The target is ferrous iron transport protein A from Eubacteriales.

Target sequence: MLKLNECAIGGRYVVDSVQVDEGITRRLEALGVNEGTPVNILNKKGSGSVIIKVRGTRLALGKRLSDGITVREEHGV

Starting nanobody, numbered sequentially along the chain: QVQLVESGGGSVQAGGSLRLSCAASGTTLSKLSIGWFRQAPGKEREGVAALSWLFGSTYYADSVKGRFTVSLDNAKNTVYLQMNSLKPEDTALYYCAATREFFENYFDPKDYDYWGQGTQVTVSA

Co-folded model of the target and the binder:
């Protein structure tokens, strides 16, 4: 399992867990972002900031949020 | 056909206040990322203040913290920028911008999709 900030730029992963504020979690779920959702890593900025694309939406997540989301490689299952 | 229309610009003496408005049509601002940007003559466009629905927070450039306040009126589908304690260096063309993408503490004009035409703010010494 990887944290978002451990992923390779250009990589494609699947969300494994979302362990962030409950309010943010609910809004992510409203966007269709939850366990099992494919995610593409578009770029990384600064210490822990990650830019991702998920369900057609681009998110720029700071270190706090990128530390709280884990993924797995889509590859091999 | 999203449209953003800014208003409320004008001339004011240093120390004064202005409130900018950005009315939207063709979209609902309350579930978007909304930002105020500004561009002074000969300078690059820079971020001023932003709202991001996903994160439930407001962000300000260091140069305006404590002086500017961004807010959203859902009923009017309008975002405001309250500018207090204005300084000559706040003189610029102010733009409202929006996008369906979400950013945590991020002010990059390249990442906003919809732009207004801008409203001029002039602060004299």
């Amino acid at each position: 399992m990887l944290k978002l900030n451990e992923c390779a730029i250009g990589g494609r992963y699947v969300v494994d867990s979302v362990q962030v504020d409950e309010g943010i979690t609910r809004r992510l779920e409203a966007l269709g972002v939850n366990e099992g959702t494919p995610v593409n890593i578009l770029n990384k900025k600064g210490s822990g900031s990650v830019i991702i694309k998920v369900r057609g939406t681009r998110l720029a997540l700071g270190k706090r949020l990128s530390d709280g989301i884990t993924v797995r490689e889509e590859h091999g299952v | 056909q999203v449209q953003l229309v800014e208003s409320g610009g004008g001339s004011v003496q240093a120390g004064g206040s202005l409130r900018l408005s950005c009315a939207a049509s063709g979209t609902t601002l309350s579930k978007l990322s909304i930002g105020w940007f500004r561009q002074a003559p000969g300078k690059e466009r820079e971020g001023v203040a932003a709202l991001s629905w996903l994160f439930g927070s407001t962000y300000y450039a260091d140069s305006v913290k404590g002086r500017f306040t961004v807010s959203l009126d859902n009923a009017k589908n309008t975002v405001y920028l309250q500018m207090n304690s204005l300084k000559p260096e706040d003189t610029a063309l102010y733009y409202c911008a929006a996008t369906r993408e979400f950013f945590e503490n991020y002010f990059d004009p390249k990442d906003y999709d919809y732009w207004g035409q801008g409203t001029q703010v002039t602060v004299s010494a």

All structures and binding changes here are computed from predicted interfaces, not measured.

The first step gives the nanobody isoleucine in place of Leu54, tyrosine in place of Phe102 and valine in place of Tyr106. The predicted effect on binding, judged against the starting design, is a reduction. In CDR2, Leu54 lies against the target's Arg27, Leu28 and Leu59. In CDR3, Phe102 pairs its backbone with the target's Arg58 and Ala60, while Tyr106 hydrogen-bonds to its Lys45. The variant cannot be placed reliably, so the starting design remains the template.

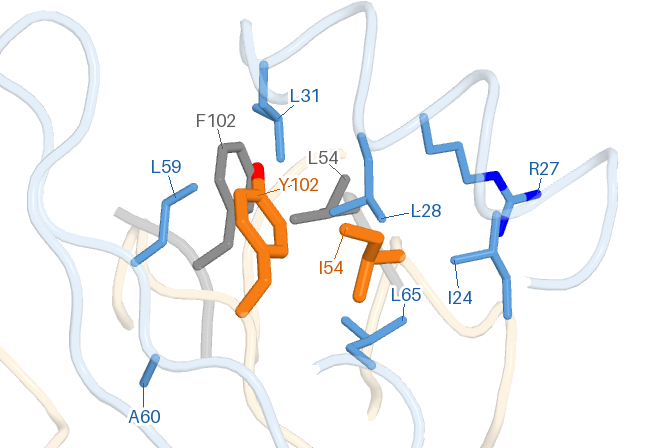
Tyr102 and Ile54 near the target's Arg27, Leu28 and Leu59, with old side chains gray, new ones orange and target residues blue. Here and below, any dashes link polar atoms that lie close in one sampled model; the text goes by what most predictions agree on, which may be fewer bonds.

Next come glutamine in place of Gly56, glycine in place of Glu101 and asparagine in place of Asp111. As a result, predicted affinity rises sharply. Glu101 and Asp111 both formed salt bridges with the target's Arg58, whereas Gly101 only grazes its Ala60 and Asn111 makes no lasting contact. Gln56 now rests on the target's Arg27.

The nanobody also shifts. Its Leu54 and Phe55 both reach the target's Ile24, and Leu54 picks up Leu65, while their respective contacts with Leu59 and Leu61 disappear. The new fit may outweigh the lost salt bridges, though no single substitution can take the credit. All three carry forward into the new template.

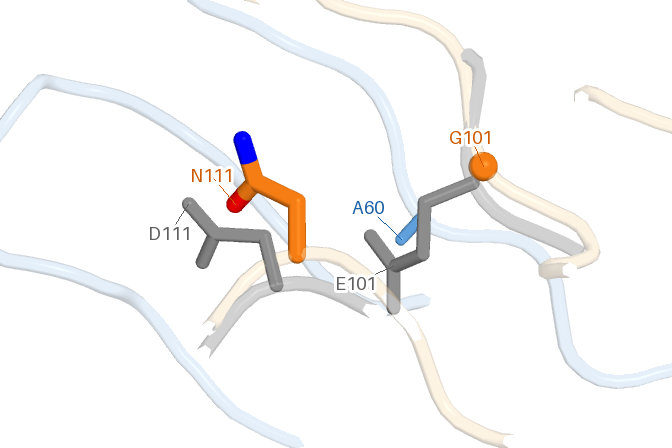
Gly101 and Asn111 with the target's Ala60, the old nanobody overlaid on the new pose.

With leucine in place of Trp53 in CDR2, the predicted outcome relative to the template is a large loss. Trp53 lies on Arg27 and Leu31 of a target helix, and the leucine variant finds no dependable pose. Leucine is hydrophobic too, but probably too small to replace the broad indole ring.

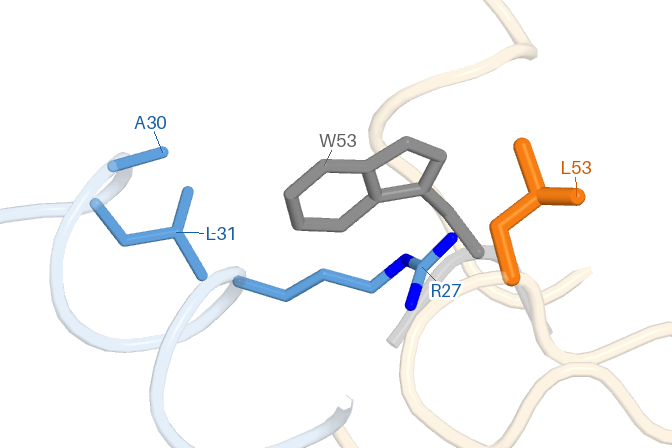
Leucine at position 53 beside the target's Arg27, Ala30 and Leu31.

The modelled effect of tryptophan in place of Gln56 is a large reduction in binding. Both side chains lean on the target's Arg27, so the contacts do not explain the drop. Aromatic rings often pair well with arginine, but that is no guarantee of a better interface.

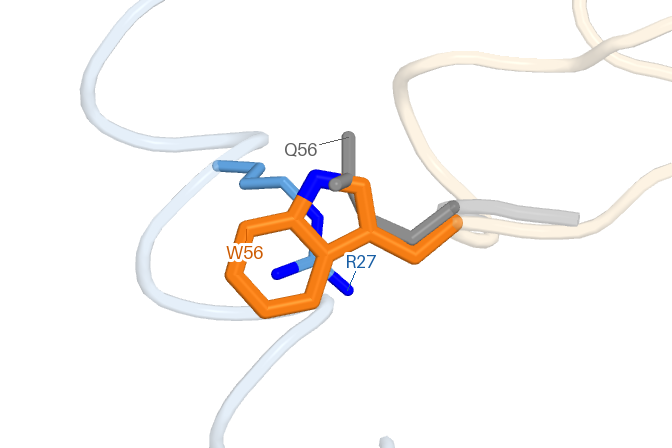
Tryptophan at position 56 with the target's Arg27.

With leucine in place of Gly101, much of the predicted affinity is lost. The glycine only brushes the target's Ala60, which can look like an opening for more contact, yet the variant has no trustworthy pose. In the shifted arrangement, CDR3 may need the clearance or backbone freedom of glycine.

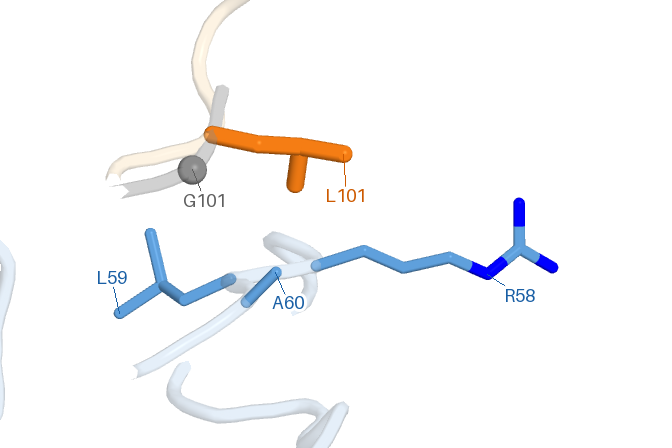
Leucine at position 101 near the target's Arg58, Leu59 and Ala60.

The computed outcome for isoleucine in place of Gly101, compared with the template, is also a large loss. The model again cannot settle on a complex. Isoleucine branches right next to the backbone, so it could likewise crowd or stiffen the loop where it passes the target's Ala60.

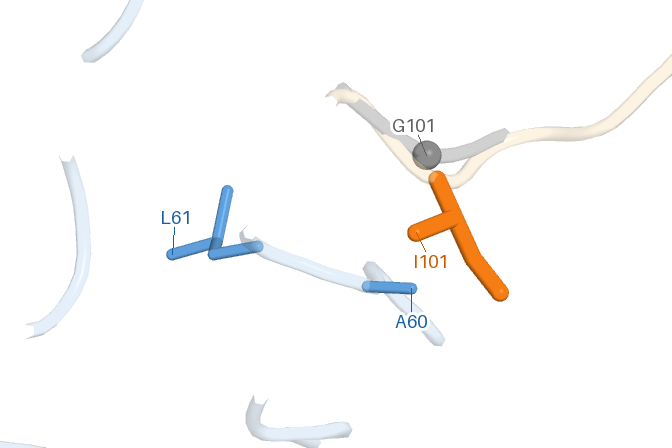
Isoleucine at position 101, overlaid on the template's pose, near the target's Ala60 and Leu61.

The predicted effect of leucine in place of Glu104 is a steep reduction in binding. In the template, this CDR3 glutamate hydrogen-bonds to the backbone of the target's Lys63 and Arg64, at the start of a helix. The variant's position is uncertain. Helix starts expose backbone NH groups, which a carboxylate can satisfy and a leucine side chain cannot, and that probably accounts for the loss.

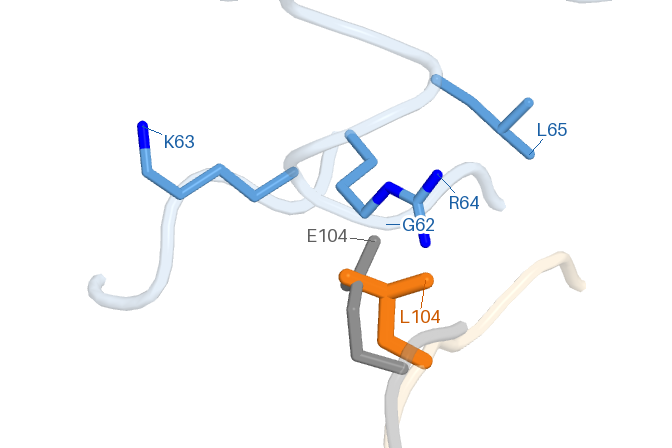
Leucine at position 104, overlaid on the template's pose, beside the target's Gly62 to Leu65.

The next step combines phenylalanine in place of Trp53, leucine in place of Phe55 and leucine in place of Gly101. Predicted affinity falls heavily, and no clear binding mode emerges. Two rings shrink, including Phe55, which covers the target's Ile24 and Leu65. Leu101 was already damaging alone, so this says little about the other two substitutions.

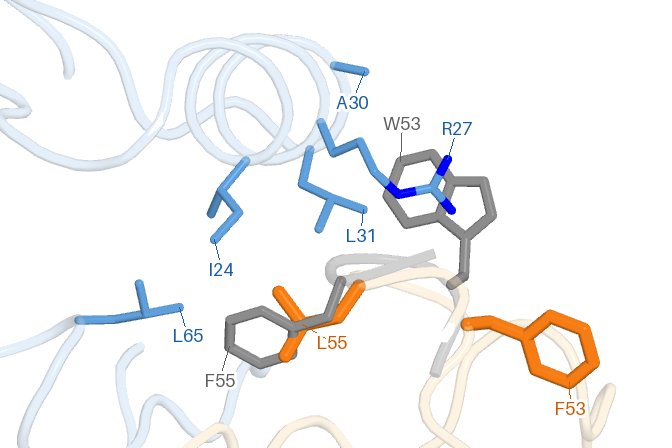
Leu55 and Phe53 near the target's Ile24, Arg27, Leu31 and Leu65.

For phenylalanine in place of Trp53 on its own, the predicted outcome is a large loss. Phe53 keeps the contacts with the target's Arg27 and Leu31 and even adds a backbone hydrogen bond to Arg27, so the contacts alone offer no explanation. The smaller ring may cover the same residues less fully.

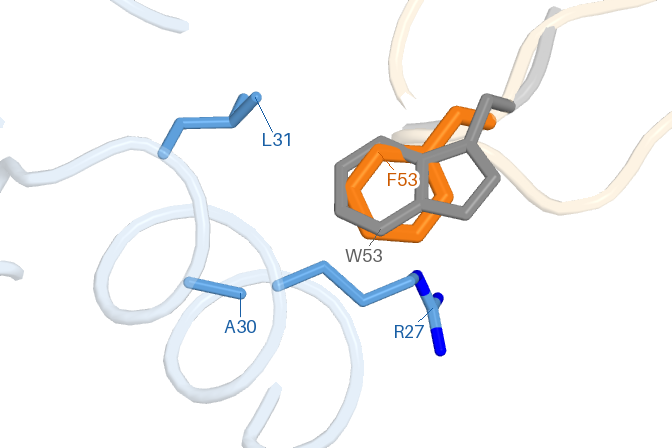
Phenylalanine at position 53 beside the target's Arg27, Ala30 and Leu31.

The modelled effect of tryptophan in place of Phe55, tryptophan in place of Phe102 and isoleucine in place of Phe103 is a large reduction in binding. In the template, Phe102 sits against the target's Leu31 and Leu59 and pairs its backbone with Ala60 and Gly62, while Phe103 covers Ala60. The variant has no reliable placement. Larger rings might overfill the hydrophobic patch, but the three substitutions cannot be separated.

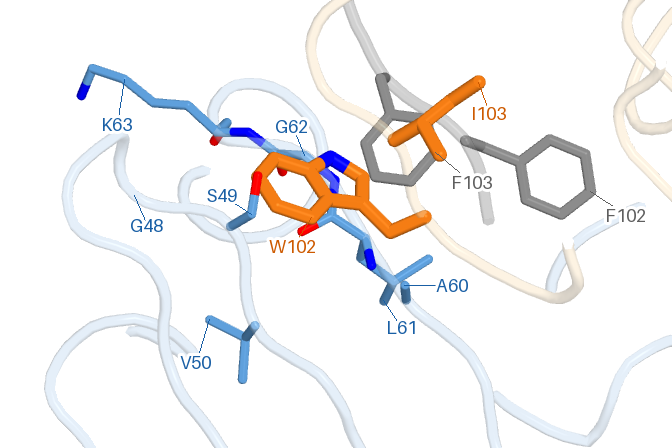
Trp102 and Ile103, overlaid on the template's pose, near the target's Ser49, Ala60 and Leu61.

With tryptophan in place of Gly101, threonine in place of Phe102 and arginine in place of Glu104, predicted affinity drops steeply. The pose is unresolved, and there are several plausible causes. The nanobody gains bulk at 101, loses a ring at 102 and reverses the charge that faces the target's Lys63 and Arg64.

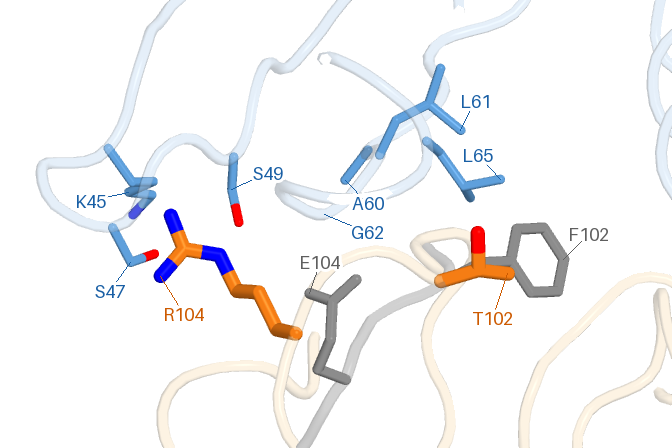
Thr102 and Arg104, overlaid on the template's pose, near the target's Lys45, Ala60 and Gly62.

The computed outcome for proline in place of Leu54, leucine in place of Phe102 and isoleucine in place of Phe103 is a large loss. The template's Leu54 touches the target's Ile24, Arg27, Leu28 and Leu65, and makes a backbone hydrogen bond to Arg27. Proline has less reach and constrains the backbone, while CDR3 gives up two rings. Any of these could be why the complex is poorly defined.

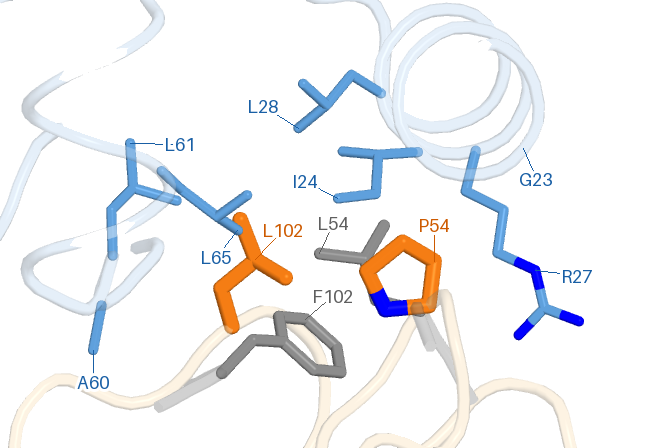
Leu102 and Pro54 near the target's Ile24, Arg27, Leu28 and Leu61.

The predicted effect of aspartate in place of Glu104, judged against the template, is an improvement. Asp104 keeps the hydrogen bonds to the backbone of the target's Lys63 and Arg64, although it no longer leans on Arg64 as the glutamate did. One methylene shorter, it may cap the helix with less flexibility to give up. This design becomes the template.

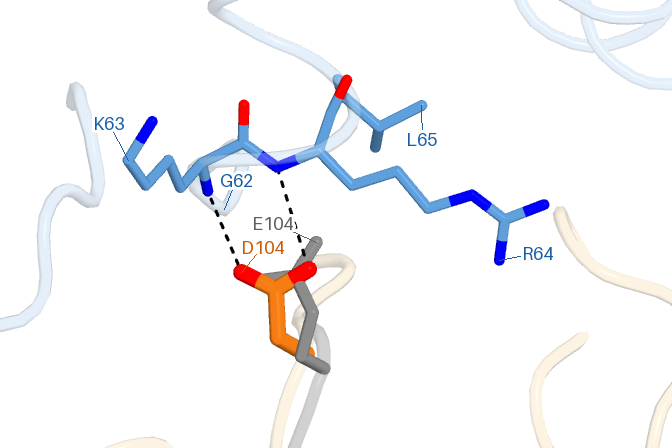
Aspartate at position 104 beside the target's Gly62, Lys63, Arg64 and Leu65.

With glycine in place of Trp53, a great deal of predicted affinity is lost. No side chain remains there to cover the target's Arg27 and Leu31, and the nanobody cannot be positioned with confidence. Together with leucine and phenylalanine, this suggests that the site needs tryptophan's full surface.

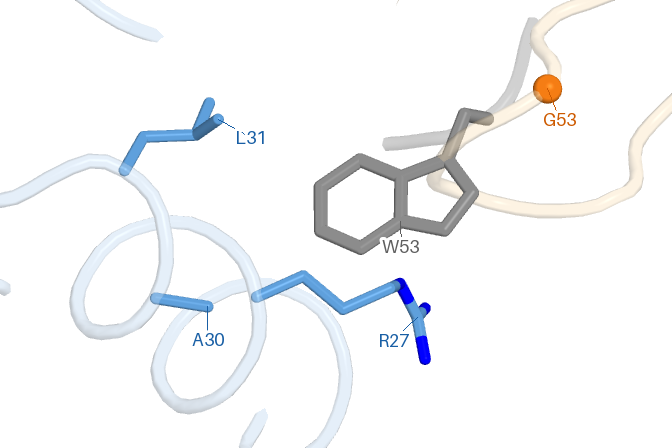
Glycine at position 53, overlaid on the template's pose, near the target's Arg27, Ala30 and Leu31.

For lysine in place of Arg100, asparagine in place of Gly101 and glutamine in place of Phe102, the modelled outcome is a large loss. The template's Arg100 and Phe102 both make backbone hydrogen bonds with the target's Ala60, and the variant yields no credible pose. Such bonds do not need a particular side chain, but they do depend on loop shape, which these substitutions may disturb. Glutamine is also a polar partner for the target's Leu31 and Leu59.

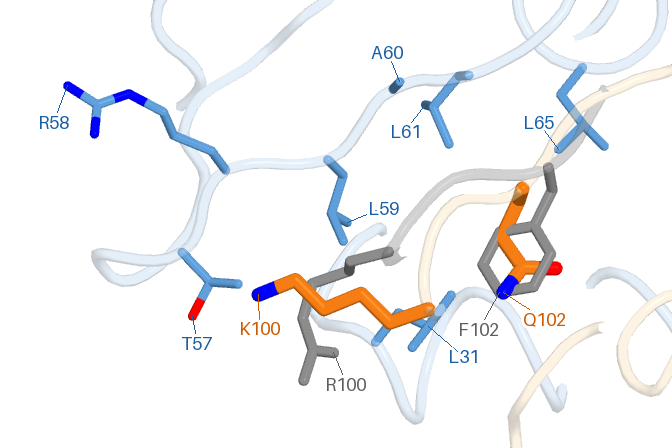
Gln102 and Lys100 near the target's Leu31, Arg58, Leu59 and Ala60.

The predicted effect of glycine in place of Leu54, valine in place of Phe55 and phenylalanine in place of Arg100 is a large reduction in binding, with the placement left in doubt. Leu54 and Phe55 jointly cover the target's Ile24 and Leu65, and Phe55 now also touches Arg64. Shrinking both probably strips away much of that packing, while the role of Phe100 is unknown.

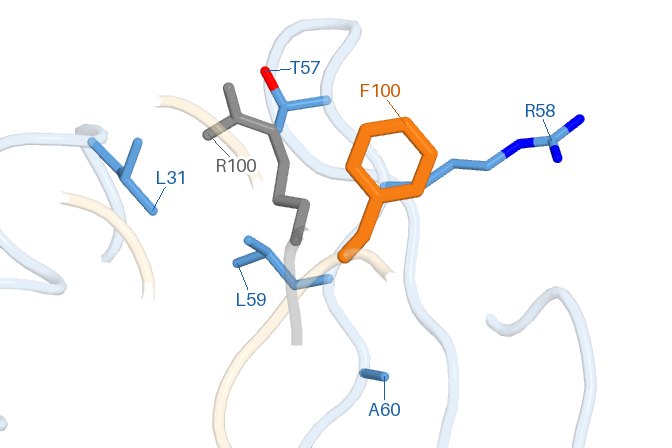
Phenylalanine at position 100 near the target's Leu31, Thr57, Arg58 and Leu59.

With leucine in place of Phe55, lysine in place of Gly101 and tryptophan in place of Asp104, predicted affinity falls sharply and no convincing complex forms. Tryptophan cannot offer the carboxylate that meets the backbone of the target's Lys63 and Arg64, and lysine puts a long side chain at 101. Both echo earlier single substitutions, though neither is isolated here.

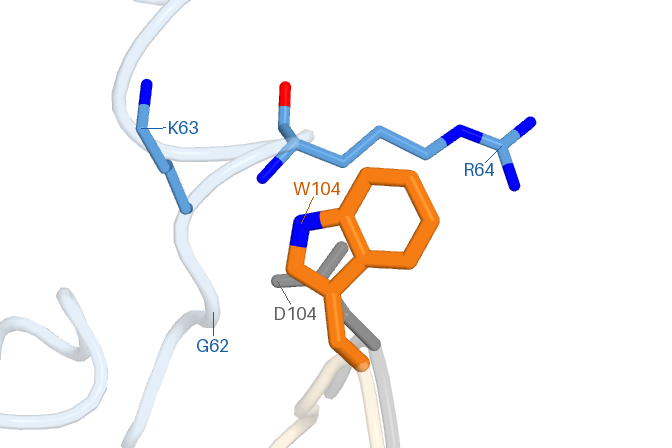
Tryptophan at position 104, overlaid on the template's pose, near the target's Gly62, Lys63 and Arg64.

The computed outcome for leucine in place of Phe55, asparagine in place of Arg100 and tyrosine in place of Phe103 is a large loss against the template. Tyr103 keeps the target's Ala60, reaches its Ser49 and hydrogen-bonds to its Lys45. However, Leu55 lets go of the target's Arg64, Asn100 trades the backbone pairing with Ala60 for a bond to the backbone of Arg58, and Phe102 loses the target's Leu31. The added contacts apparently do not make up for these.

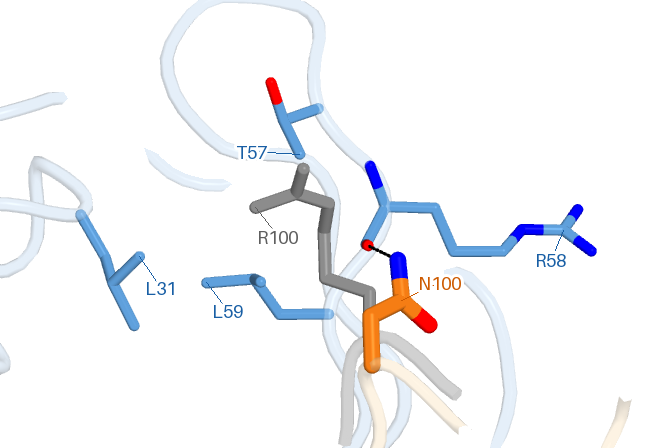
Asparagine at position 100 near the target's Leu31, Thr57, Arg58 and Leu59.

The best design overall carries Gln56, Gly101, Asp104 and Asn111. It has a confidently modelled interface and is predicted to bind far better than the starting nanobody.

Final sequence: QVQLVESGGGSVQAGGSLRLSCAASGTTLSKLSIGWFRQAPGKEREGVAALSWLFQSTYYADSVKGRFTVSLDNAKNTVYLQMNSLKPEDTALYYCAATRGFFDNYFDPKNYDYWGQGTQVTVSA

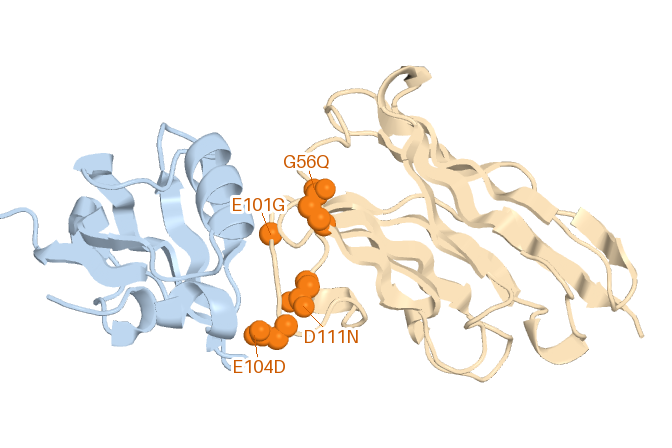
The final complex, with the target pale blue, the nanobody pale orange and side chains that differ from the start as orange spheres.

Against this target, the predictions favor hydrophobic cover from CDR2, with Trp53 on the target's Arg27 and Leu31, and Leu54 and Phe55 over its Ile24 and Leu65. In CDR3, they favor backbone pairing from Arg100 and Phe102 along the target's Ala60 to Gly62, glycine between the two, and a short acid at 104 to meet the helix start at Lys63 and Arg64. The nanobody's Leu54, Phe55, Arg100, Phe102 and Phe103 were only changed in combinations, so their exact requirements are less certain.

The predictions argue against smaller residues at nanobody position 53, tryptophan at 56, bulky hydrophobic side chains at 101 and removal of the acid at 104. Salt bridges to the target's Arg58 appear dispensable, and extra contacts do not by themselves improve predicted binding.